The starting design was an antibody Fv that sat against a bacterial DUF1874 domain-containing protein, reaching it almost entirely through the heavy chain. The structures and binding effects described here were all predicted, and none was measured.

Target sequence: MKLGLLNTSICTACGTFKLEDLTIEEAKKIAKENKNNLLSAIGHDSTAEIMSEILEVPVEVNRIQFVQEAGQAALVFKILGRPKEGQILDKKAVEEIGYKFQLLGRLD

Starting design: VH: QVQLVQSGAEVKKPGASVKVSCKASGYSSIVYPLHWVRQAPGQGLEWMGYIFLFQGLAKYNEKFKGKATMTSDTSASTAYMELSSLRSDDTAVYYCARLPLKSSDGTSYWGQGTTVTVSS VL: DIVMTQSPSTLSASVGDRVTITCKASQSINKYLAWYQQKPGKAPKLLISDASSLQSGVPSRFSGSGSGTEFTLTISSLQPDDFATYFCQQYYSPYLTFGQGTKLEIK

Structure prediction before any mutation:
């Protein structure tokens, strides 16, 4: 079972989900422990690159519709605002805007 | 490389409780829920439920709600299952395991089992 | 709940025999079926997942087939090490269920 990588917290089916905020250190640990078992649903190169830099693991670009299964977790990257028009979205810009990671577990 | 090591055998009297532990090494607590399975003497395998160790989020087989309580200690990579109000028909081997799920990689790992004996 | 029914409950066979164990589901489970081998005093060992996918290190004399509601485990030529109890398990539903088991005994 792969750990999902998402840029939005969404319940993809009817079921019981638990969403929790993570510290950056918790998010890094989770990503590193599962680096060979990731399923990215990150559709933009810039987002994948930023996540790769922050998490210190490779994050692939993958334009799929993620459907979370019972017993599967997903790591959610959330940017807490919008970049300025014309701004290149990089790690520095995201740190200025603010971001967080969340863990989305699906029970059933 | 995944190892699941369980606590030792327990002998209990009816009405007591018992807490079985399962320590995981090489196990990803986020990606692979940890399952509990029981096997009464001479009987088949019975799924009790699973837990996400990191979140402590547990799903129970309805048969064992009120009997079993699953918890976790993420810092110790350890799952626990407590059985309450023990009866003689709770005598069984209790396994912790990684089992196949619909979106899993189709692998399985089992602890060595913990024998719980309930006798007067 | 998805009920898994194995047949036979007990099977007597000799070394070199070909044996087949059947597992029937109460509803379609697609391919989401696992087969386990269990020896006395030991934890179960996964042999086959997704109905037909042989696990690493499992001898090629073991094979699985089926989809939907009917599944078979076949051992093409029994070896002394194969005398054990065999279980099927469905994982189509997150509410997992096992078959009741088939004890394979030496004749």
């Amino acid at each position: 079972m792969k750990l999902g990588l998402l840029n939005t917290s969404i319940c993809t089916a009817c079921g019981t989900f638990k969403l929790e905020d993570l510290t950056i250190e918790e998010a890094k640990k989770i990503a590193k422990e599962n680096k060979n078992n990731l399923l990215s649903a990150i559709g933009h190169d810039s987002t994948a690159e930023i996540m790769s830099e922050i998490l210190e693991v490779p994050v692939e670009v993958n334009r799929i519709q993620f459907v979370q299964e019972a017993g599967q977790a997903a790591l959610v990257f959330k940017i807490l605002g919008r970049p300025k028009e014309g701004q290149i979205l990089d790690k520095k810009a995201v740190e200025e805007i603010g971001y967080k990671f969340q863990l989305l577990g699906r029970l059933d | 490389q995944v190892q699941l090591v369980q606590s030792g055998a327990e002998v209990k009297k009816p009405g007591a409780s018992v807490k079985v532990s399962c320590k995981a090494s090489g196990y990803s607590s986020i990606v692979y829920p940890l399952h509990w399975v029981r096997q009464a003497p001479g009987q088949g395998l019975e799924w009790m439920g699973y837990i996400f160790l990191f979140q402590g989020l547990a799903k129970y087989n309805e048969k064992f709600k009120g009997k079993a309580t699953m918890t976790s200690d993420t810092s110790a990579s350890t799952a626990y299952m407590e059985l309450s109000s023990l009866r003689s028909d709770d005598t069984a081997v209790y396994y912790c395991a990684r089992l196949p799920l619909k979106s899993s990689d189709g692998t399985s790992y089992w602890g060595q089992g913990t024998t719980v004996t309930v006798s007067s | 709940d998805i009920v898994m029914t194995q047949s036979p409950s007990t099977l007597s066979a000799s070394v070199g025999d070909r044996v087949t164990i059947t597992c029937k589901a109460s509803q379609s489970i697609n391919k989401y079926l696992a087969w386990y081998q269990q020896k006395p005093g030991k934890a179960p060992k996964l042999l086959i997942s997704d109905a037909s996918s042989l696990q690493s290190g499992v001898p090629s004399r073991f094979s699985g087939s089926g989809s939907g509601t009917e599944f078979t485990l076949t051992i093409s030529s029994l070896q002394p090490d194969d005398f054990a109890t065999y279980f099927c398990q469905q994982y189509y539903s997150p509410y997992l269920t096992f078959g009741q088991g088939t004890k394979l005994e030496i004749k």

Residues are numbered sequentially along each chain, not by an antibody scheme. In CDR-H2, heavy-chain Y50, F52, F54, Q55, L57 and K59 covered a surface made mostly of strands, including target K18, G71, L103 and R106 through D108. CDR-H1 met target M1, L3, N37 and G71, while CDR-H3 lay against target M1 and E69. Light-chain P94 rested on target A70.

Each step was made on the best design so far, called the parent sequence, and compared with it.

## Step 1: Heavy-chain V31A

Heavy-chain V31A, in CDR-H1, was about level with the parent sequence by the score and was not kept. Valine had rested on target L3, whereas the smaller alanine only grazed target M1, L3 and A73. Nearby, heavy-chain S28 gained packing and a hydrogen bond with target E33, which may have offset the loss.

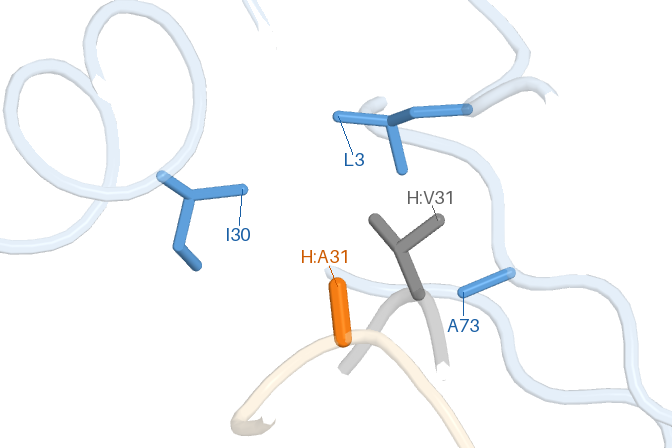
Heavy-chain V31A, with the old side chain in gray, the new one in orange, and target L3, I30 and A73 in blue. Throughout, dashed lines are the polar contacts of just the one model drawn; a bond that most other predictions lack is treated as absent in the text.

## Step 2: Heavy-chain V31I

Enlarging the same residue with heavy-chain V31I was computed to be roughly neutral. Isoleucine held on to target L3 and also reached target N34. The site seemed to tolerate a little more or less hydrocarbon, and valine stayed.

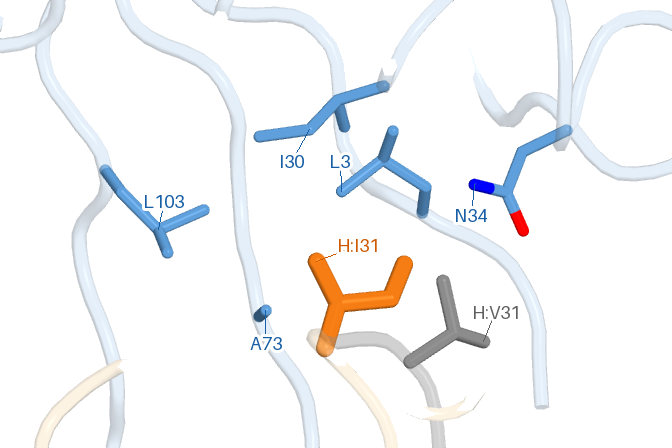
Heavy-chain V31I among target L3, I30, N34, A73 and L103.

## Step 3: Heavy-chain Y50K

Heavy-chain Y50K, in CDR-H2, was computed to be strongly unfavorable. Tyrosine had lain against target L107 and hydrogen-bonded to the backbone of target G71 and L107. The variant could not be placed reliably, so its contacts were unknown. A flexible, charged lysine was probably a poor substitute for a ring that offered both a flat packing surface and a well-positioned hydroxyl.

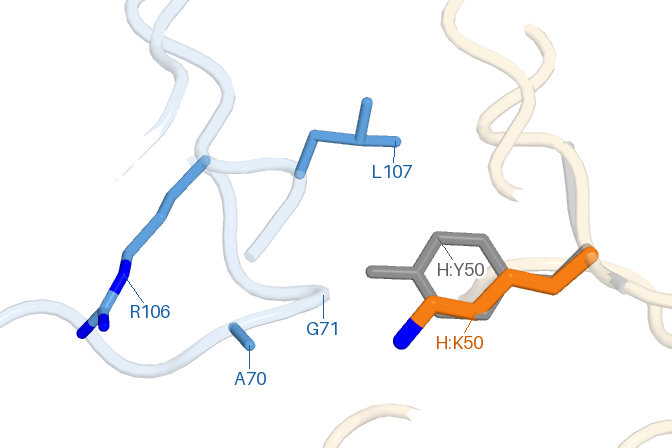
Heavy-chain Y50K overlaid on the parent's pose, near target A70, G71, R106 and L107.

## Step 4: Heavy-chain P33K

With heavy-chain P33K, the design was far inferior by the score. This CDR-H1 proline had sat against target G71, and no dependable pose emerged with lysine. Glycine allows a very close approach, so there may have been no room for a long, charged side chain. Losing proline could also have loosened the loop.

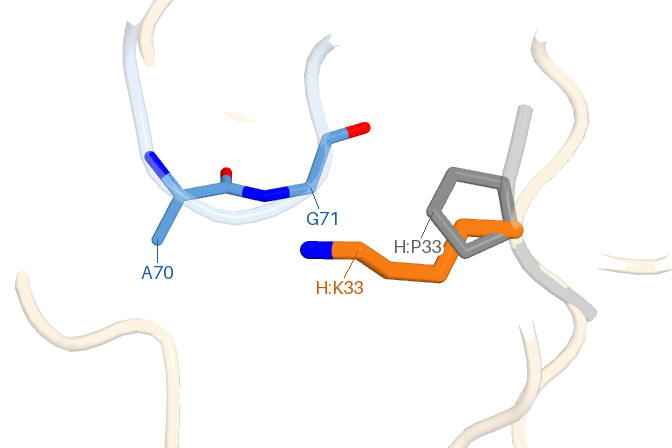
Heavy-chain P33K overlaid on the parent's pose, beside target A70 and G71.

## Step 5: Heavy-chain K59N

Heavy-chain K59N made little difference to the score, and lysine was retained. Asparagine preserved this CDR-H2 position's contact with target L107 but gave up the packing and salt bridge with target D108. That charge pair apparently contributed little, as often happens when water competes for both partners.

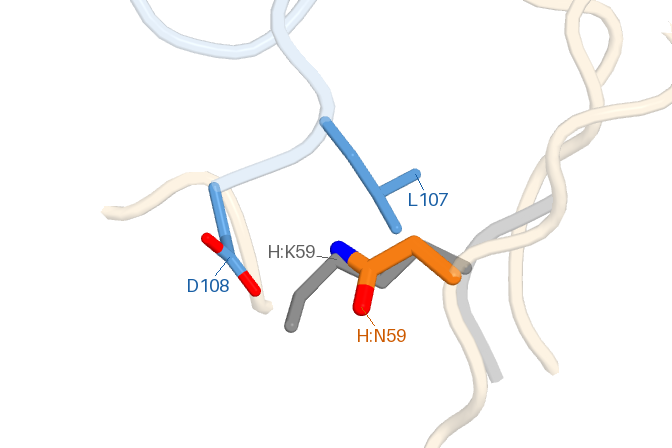
Heavy-chain K59N with target L107 and D108.

## Step 6: Heavy-chain S28D + F52Y + D105R

The combination of heavy-chain S28D + F52Y + D105R was computed to be highly unfavorable. In the parent sequence, heavy-chain F52 had nestled against target G71, Q72 and R106, while heavy-chain S28 and D105 only brushed target N34 and M1, respectively. The variant had no trustworthy pose. An extra hydroxyl on the closely packed ring was a plausible cause, but the altered charges could not be ruled out.

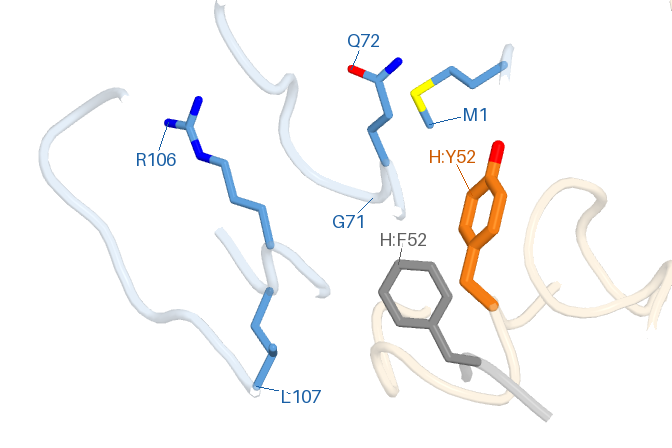
Heavy-chain F52Y with target M1, G71, Q72, R106 and L107.

## Step 7: Heavy-chain L101I

In CDR-H3, heavy-chain L101I scored about the same as the parent sequence and was set aside. Leucine and isoleucine both leaned on target M1, so moving the side chain's branch point brought it no new partner. Heavy-chain S28 picked up contact with target E33, without evident benefit.

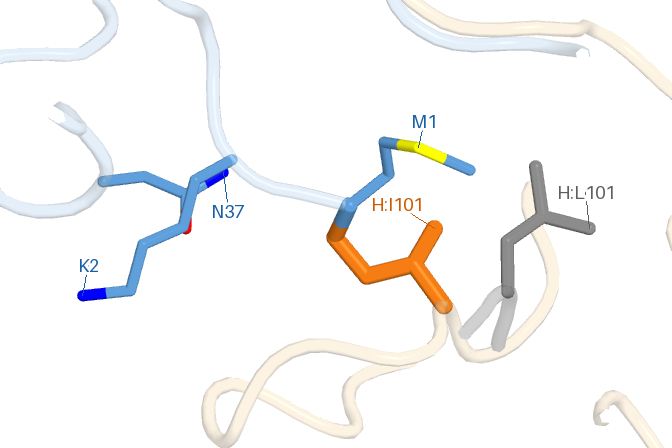
Heavy-chain L101I near target M1, K2 and N37, with the parent overlaid on the new pose.

## Step 8: Heavy-chain D105L

Heavy-chain D105L, also in CDR-H3, was computed to be neither favorable nor unfavorable. Leucine settled against target M1, which aspartate had hardly reached, while heavy-chain K59 lost its packing against target D108. Leucine suits a methionine neighbor chemically, but the pairing was not enough to displace the parent sequence.

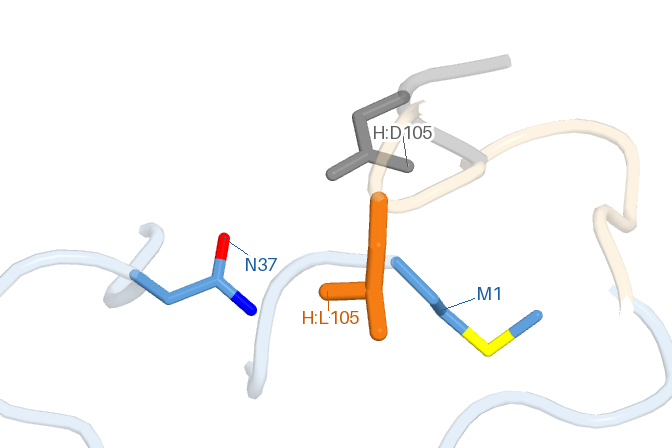
Heavy-chain D105L with target M1 and N37.

## Step 9: Heavy-chain Y32T + S104T + light-chain P94L

Together, heavy-chain Y32T + S104T + light-chain P94L were inferior by the score. Heavy-chain Y32 and S104 had both contacted target M1, with the tyrosine also hydrogen-bonding to target N37, and light-chain P94 had met target A70. None of the replacements held a consistent contact.

The pose also shifted. Heavy-chain F54 gained contacts with target K18 and G105, but heavy-chain P33 came off target G71 and heavy-chain Y50 lost its hold on target L107. The original residues may have helped collectively to orient the Fv.

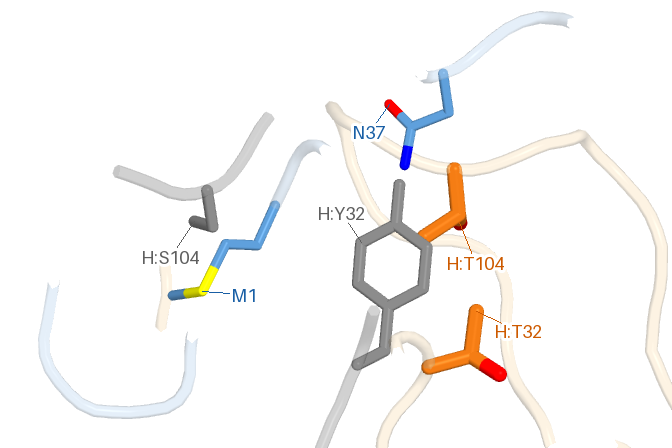
Heavy-chain Y32T + S104T with target M1 and N37.

## Step 10: Heavy-chain F54Y + L57P + light-chain P94Q

Heavy-chain F54Y + L57P + light-chain P94Q gave a design far inferior by the score. The original residues had all made nonpolar contacts: heavy-chain F54 with target L22 and L103, heavy-chain L57 with target L107, and light-chain P94 with target A70. The variant's placement was too uncertain to interpret. Proline may have distorted CDR-H2, though its effect could not be separated from the added polarity elsewhere.

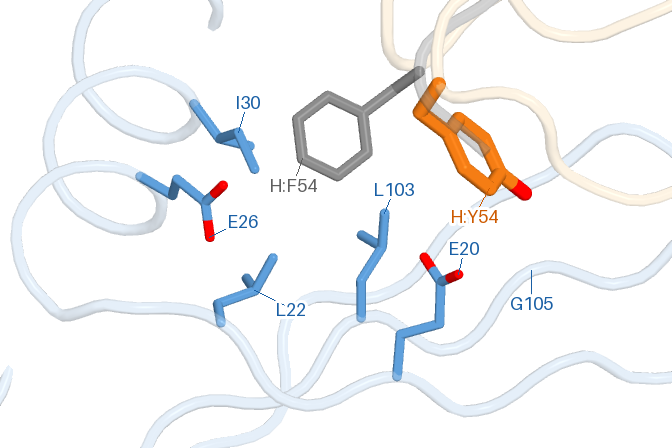
Heavy-chain F54Y overlaid on the parent's pose, near target E20, L22, E26 and L103.

## Step 11: Heavy-chain D105F

The score was essentially unmoved by heavy-chain D105F, which was not adopted. Despite its size, phenylalanine only skimmed target M1 and N37, little more than aspartate had done. Heavy-chain Y27 gained contact with target I30, and the backbones of heavy-chain Y27 and S28 hydrogen-bonded to target E33. The contacts did not explain why these additions brought no gain.

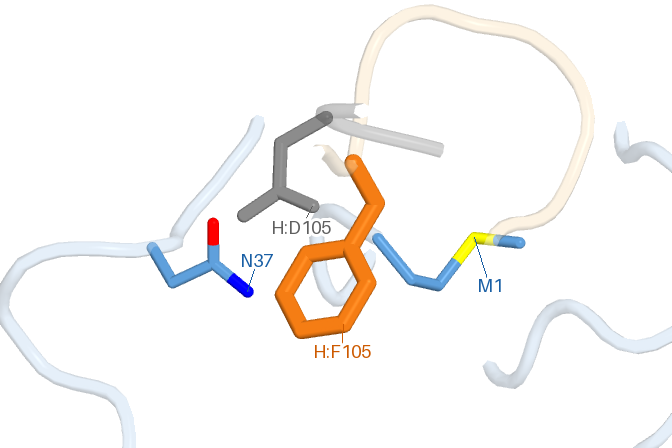
Heavy-chain D105F with target M1 and N37.

## Step 12: Heavy-chain D105I

Heavy-chain D105I was computed to be about neutral, leaving the parent sequence in place. Like aspartate, isoleucine made only glancing contact with target M1, although the backbone of heavy-chain S28 gained a hydrogen bond to target E33. With aspartate, leucine, phenylalanine and isoleucine all faring alike, this position looked peripheral.

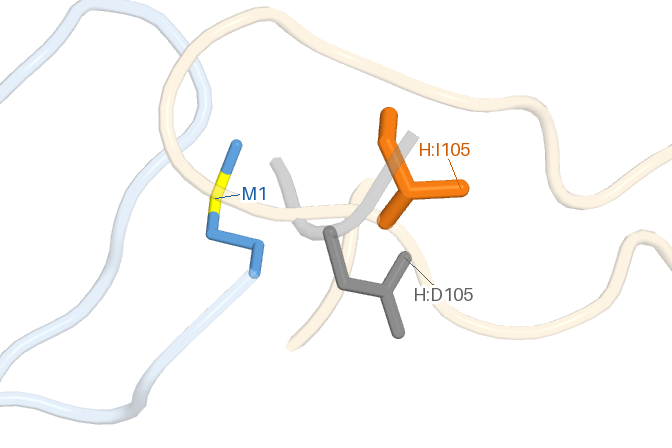
Heavy-chain D105I beside target M1.

## Step 13: Heavy-chain P33L + F52Y + S103Y

Heavy-chain P33L + F52Y + S103Y was computed to be very unfavorable. Heavy-chain P33 and F52 had converged on target G71, and heavy-chain S103 had touched target E69. All three side chains grew, and no reliable pose was found, suggesting crowding along this stretch. Heavy-chain F52Y had also featured in step 6, but neither step isolated it.

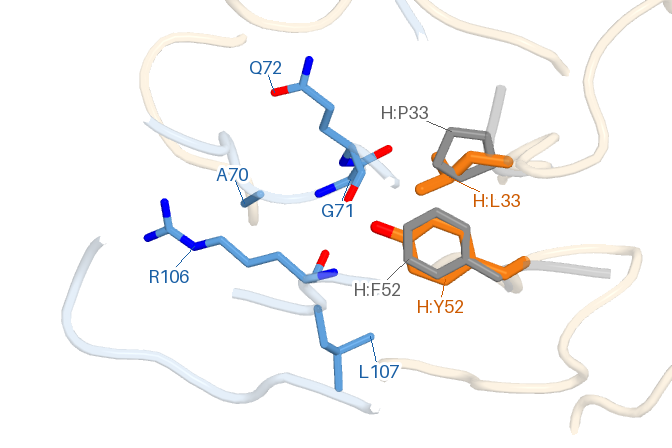
Heavy-chain P33L + F52Y overlaid on the parent's pose, with target A70, G71, Q72, R106 and L107.

## Step 14: Heavy-chain L101M

Heavy-chain L101M was computed to be favorable, and the variant became the parent sequence. Methionine kept leucine's contact with target M1 and extended to target G71. Its longer, unbranched side chain probably spanned a gap that neither leucine nor isoleucine could. Elsewhere, heavy-chain Q55 gained a hydrogen bond to the backbone of target L103, and heavy-chain K59 stopped packing against target D108.

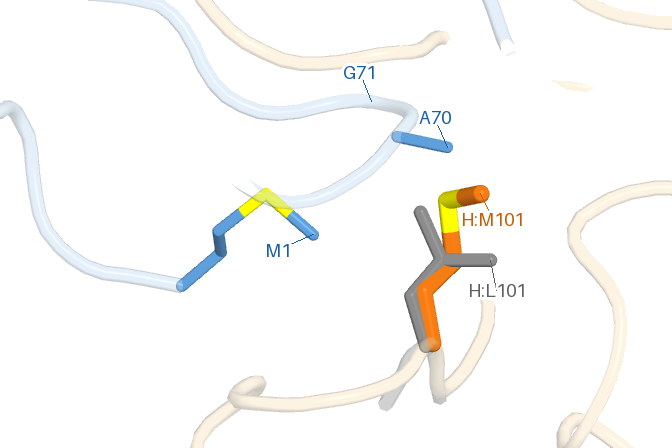
Heavy-chain L101M with target M1, A70 and G71.

## Step 15: Heavy-chain Y32R + Y50P + A58V

Against the new parent sequence, heavy-chain Y32R + Y50P + A58V was far inferior by the score. Arginine kept a hydrogen bond to the backbone of target M1, but lost tyrosine's packing against target M1 and N34 and its hydrogen bonds to target N34 and N37. Proline still touched target L107 but could not bond to its backbone, and valine, like alanine, scarcely reached that residue.

New contacts from heavy-chain F52 to target L107 and heavy-chain L57 to target T16 did not compensate. Removing the tyrosines was the likeliest cause, though their shares were unknown.

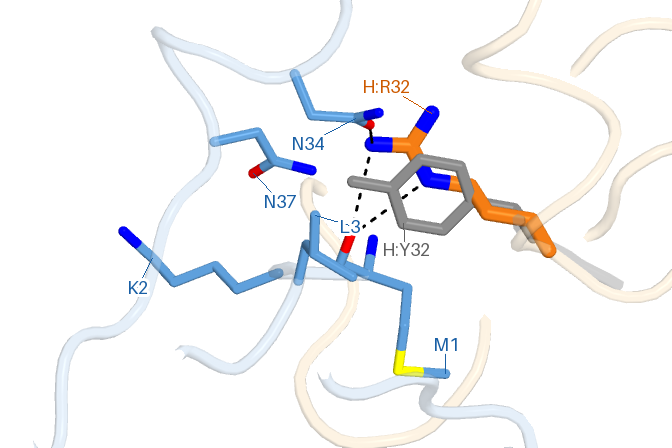
Heavy-chain Y32R with target M1, K2, L3, N34 and N37.

## Step 16: Heavy-chain V31D + K102Y + S103H

The computed effect of heavy-chain V31D + K102Y + S103H was strongly unfavorable. In this parent sequence, heavy-chain V31 lay against target I30 and L103, and heavy-chain K102 and S103 against target E69. The variant yielded no credible pose. Putting aspartate on a nonpolar patch could have been costly, as could removing a lysine from beside a glutamate.

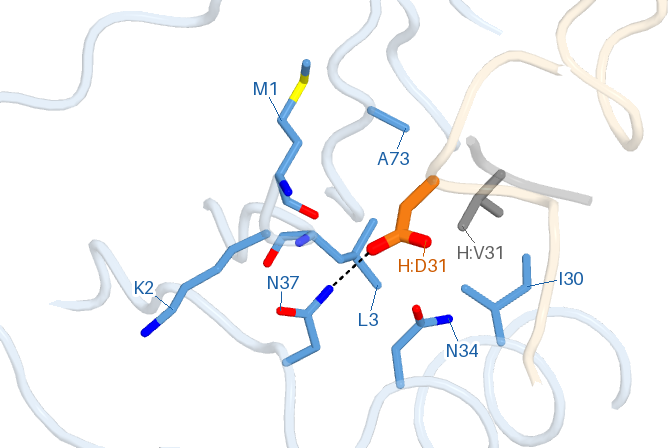
Heavy-chain V31D with target residues including L3, I30, N34 and A73.

## Step 17: Heavy-chain L57M

Heavy-chain L57M was superior by the score and joined heavy-chain L101M in the parent sequence. Where leucine had rested only on target L107, methionine also reached target K18 and G105. Its flexible side chain seemed to lie better across these strands, outweighing a lost contact between heavy-chain F54 and target E26.

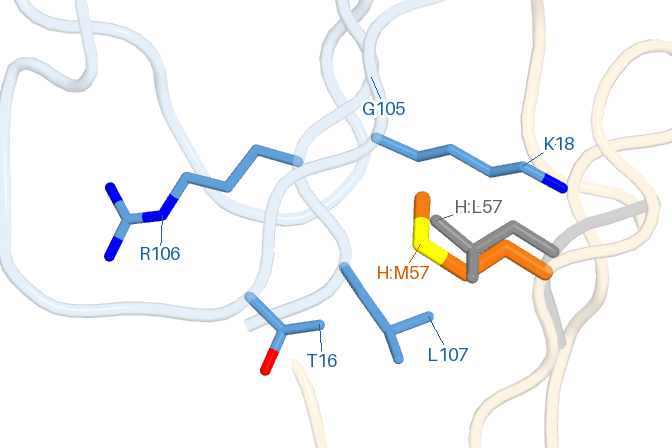
Heavy-chain L57M with target T16, K18, G105, R106 and L107.

## Step 18: Heavy-chain Y32F + F54R + S104T

Heavy-chain Y32F + F54R + S104T was computed to be favorable, and all three changes were carried forward. Heavy-chain F32 gave up tyrosine's hydrogen bonds to target N34 and N37, but packed against target K2 and L3 as well as M1 and N34. Heavy-chain R54 traded packing against target E20, L22 and L103 for salt bridges with target E20 and E26. Heavy-chain T104 stayed on target M1, as serine had.

Heavy-chain F52 also gained contact with target L107. Heavy-chain Q55 left target E20, packed against target L103 and bonded to the backbone of target G105, while heavy-chain S28 lost its backbone hydrogen bond to target E33. Matching arginine to an acidic patch was an appealing explanation, but none of these changes was tested alone.

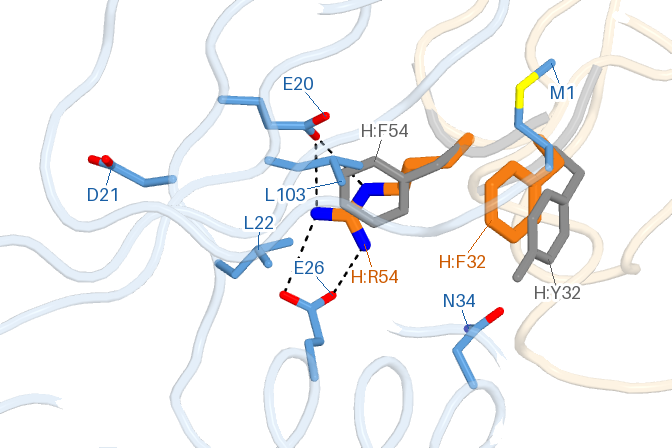
Heavy-chain Y32F + F54R with target M1, E20, L22, E26, N34 and L103.

## The resulting design

The best design overall carried heavy-chain Y32F + F54R + L57M + L101M + S104T with an unchanged light chain. It was far superior to the start by the score, and its interface was predicted with confidence.

Final design: VH: QVQLVQSGAEVKKPGASVKVSCKASGYSSIVFPLHWVRQAPGQGLEWMGYIFLRQGMAKYNEKFKGKATMTSDTSASTAYMELSSLRSDDTAVYYCARLPMKSTDGTSYWGQGTTVTVSS VL: DIVMTQSPSTLSASVGDRVTITCKASQSINKYLAWYQQKPGKAPKLLISDASSLQSGVPSRFSGSGSGTEFTLTISSLQPDDFATYFCQQYYSPYLTFGQGTKLEIK

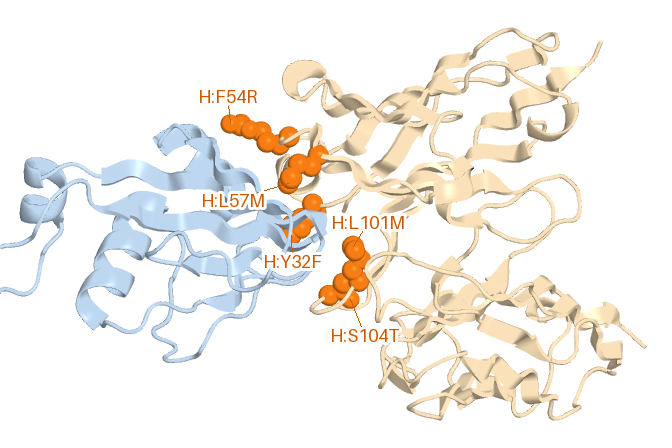
The final complex, with the target in pale blue, the binder in pale orange, and side chains that differ from the start as orange spheres.

## What this target wants

The predictions favored keeping a closely fitted core around target G71, R106 and L107: a compact proline at heavy-chain 33, tyrosine at heavy-chain 50 for packing and backbone hydrogen bonding, and phenylalanine at heavy-chain 52. Heavy-chain Q55, which was never varied, added hydrogen bonds to the target's strand backbone.

Around that core, the clearest predicted gains came from long, flexible, nonpolar side chains, with methionine at heavy-chain 57 reaching target K18, G105 and L107, and methionine at heavy-chain 101 bridging target M1 and G71. As a group, the predictions also favored phenylalanine at heavy-chain 32 and threonine at heavy-chain 104 by the target's N-terminus, with arginine at heavy-chain 54 facing target E20 and E26. Heavy-chain 31 accepted small or medium nonpolar residues, while the single changes at heavy-chain 59 and 105 mattered little.

The predictions most directly disfavored lysine at heavy-chain 33 or 50. Less certainly, because the changes came in combinations, they argued against adding bulk at heavy-chain 33 and 52, introducing proline into CDR-H2, placing an acid at heavy-chain 31, or losing the aromatic ring at heavy-chain 32.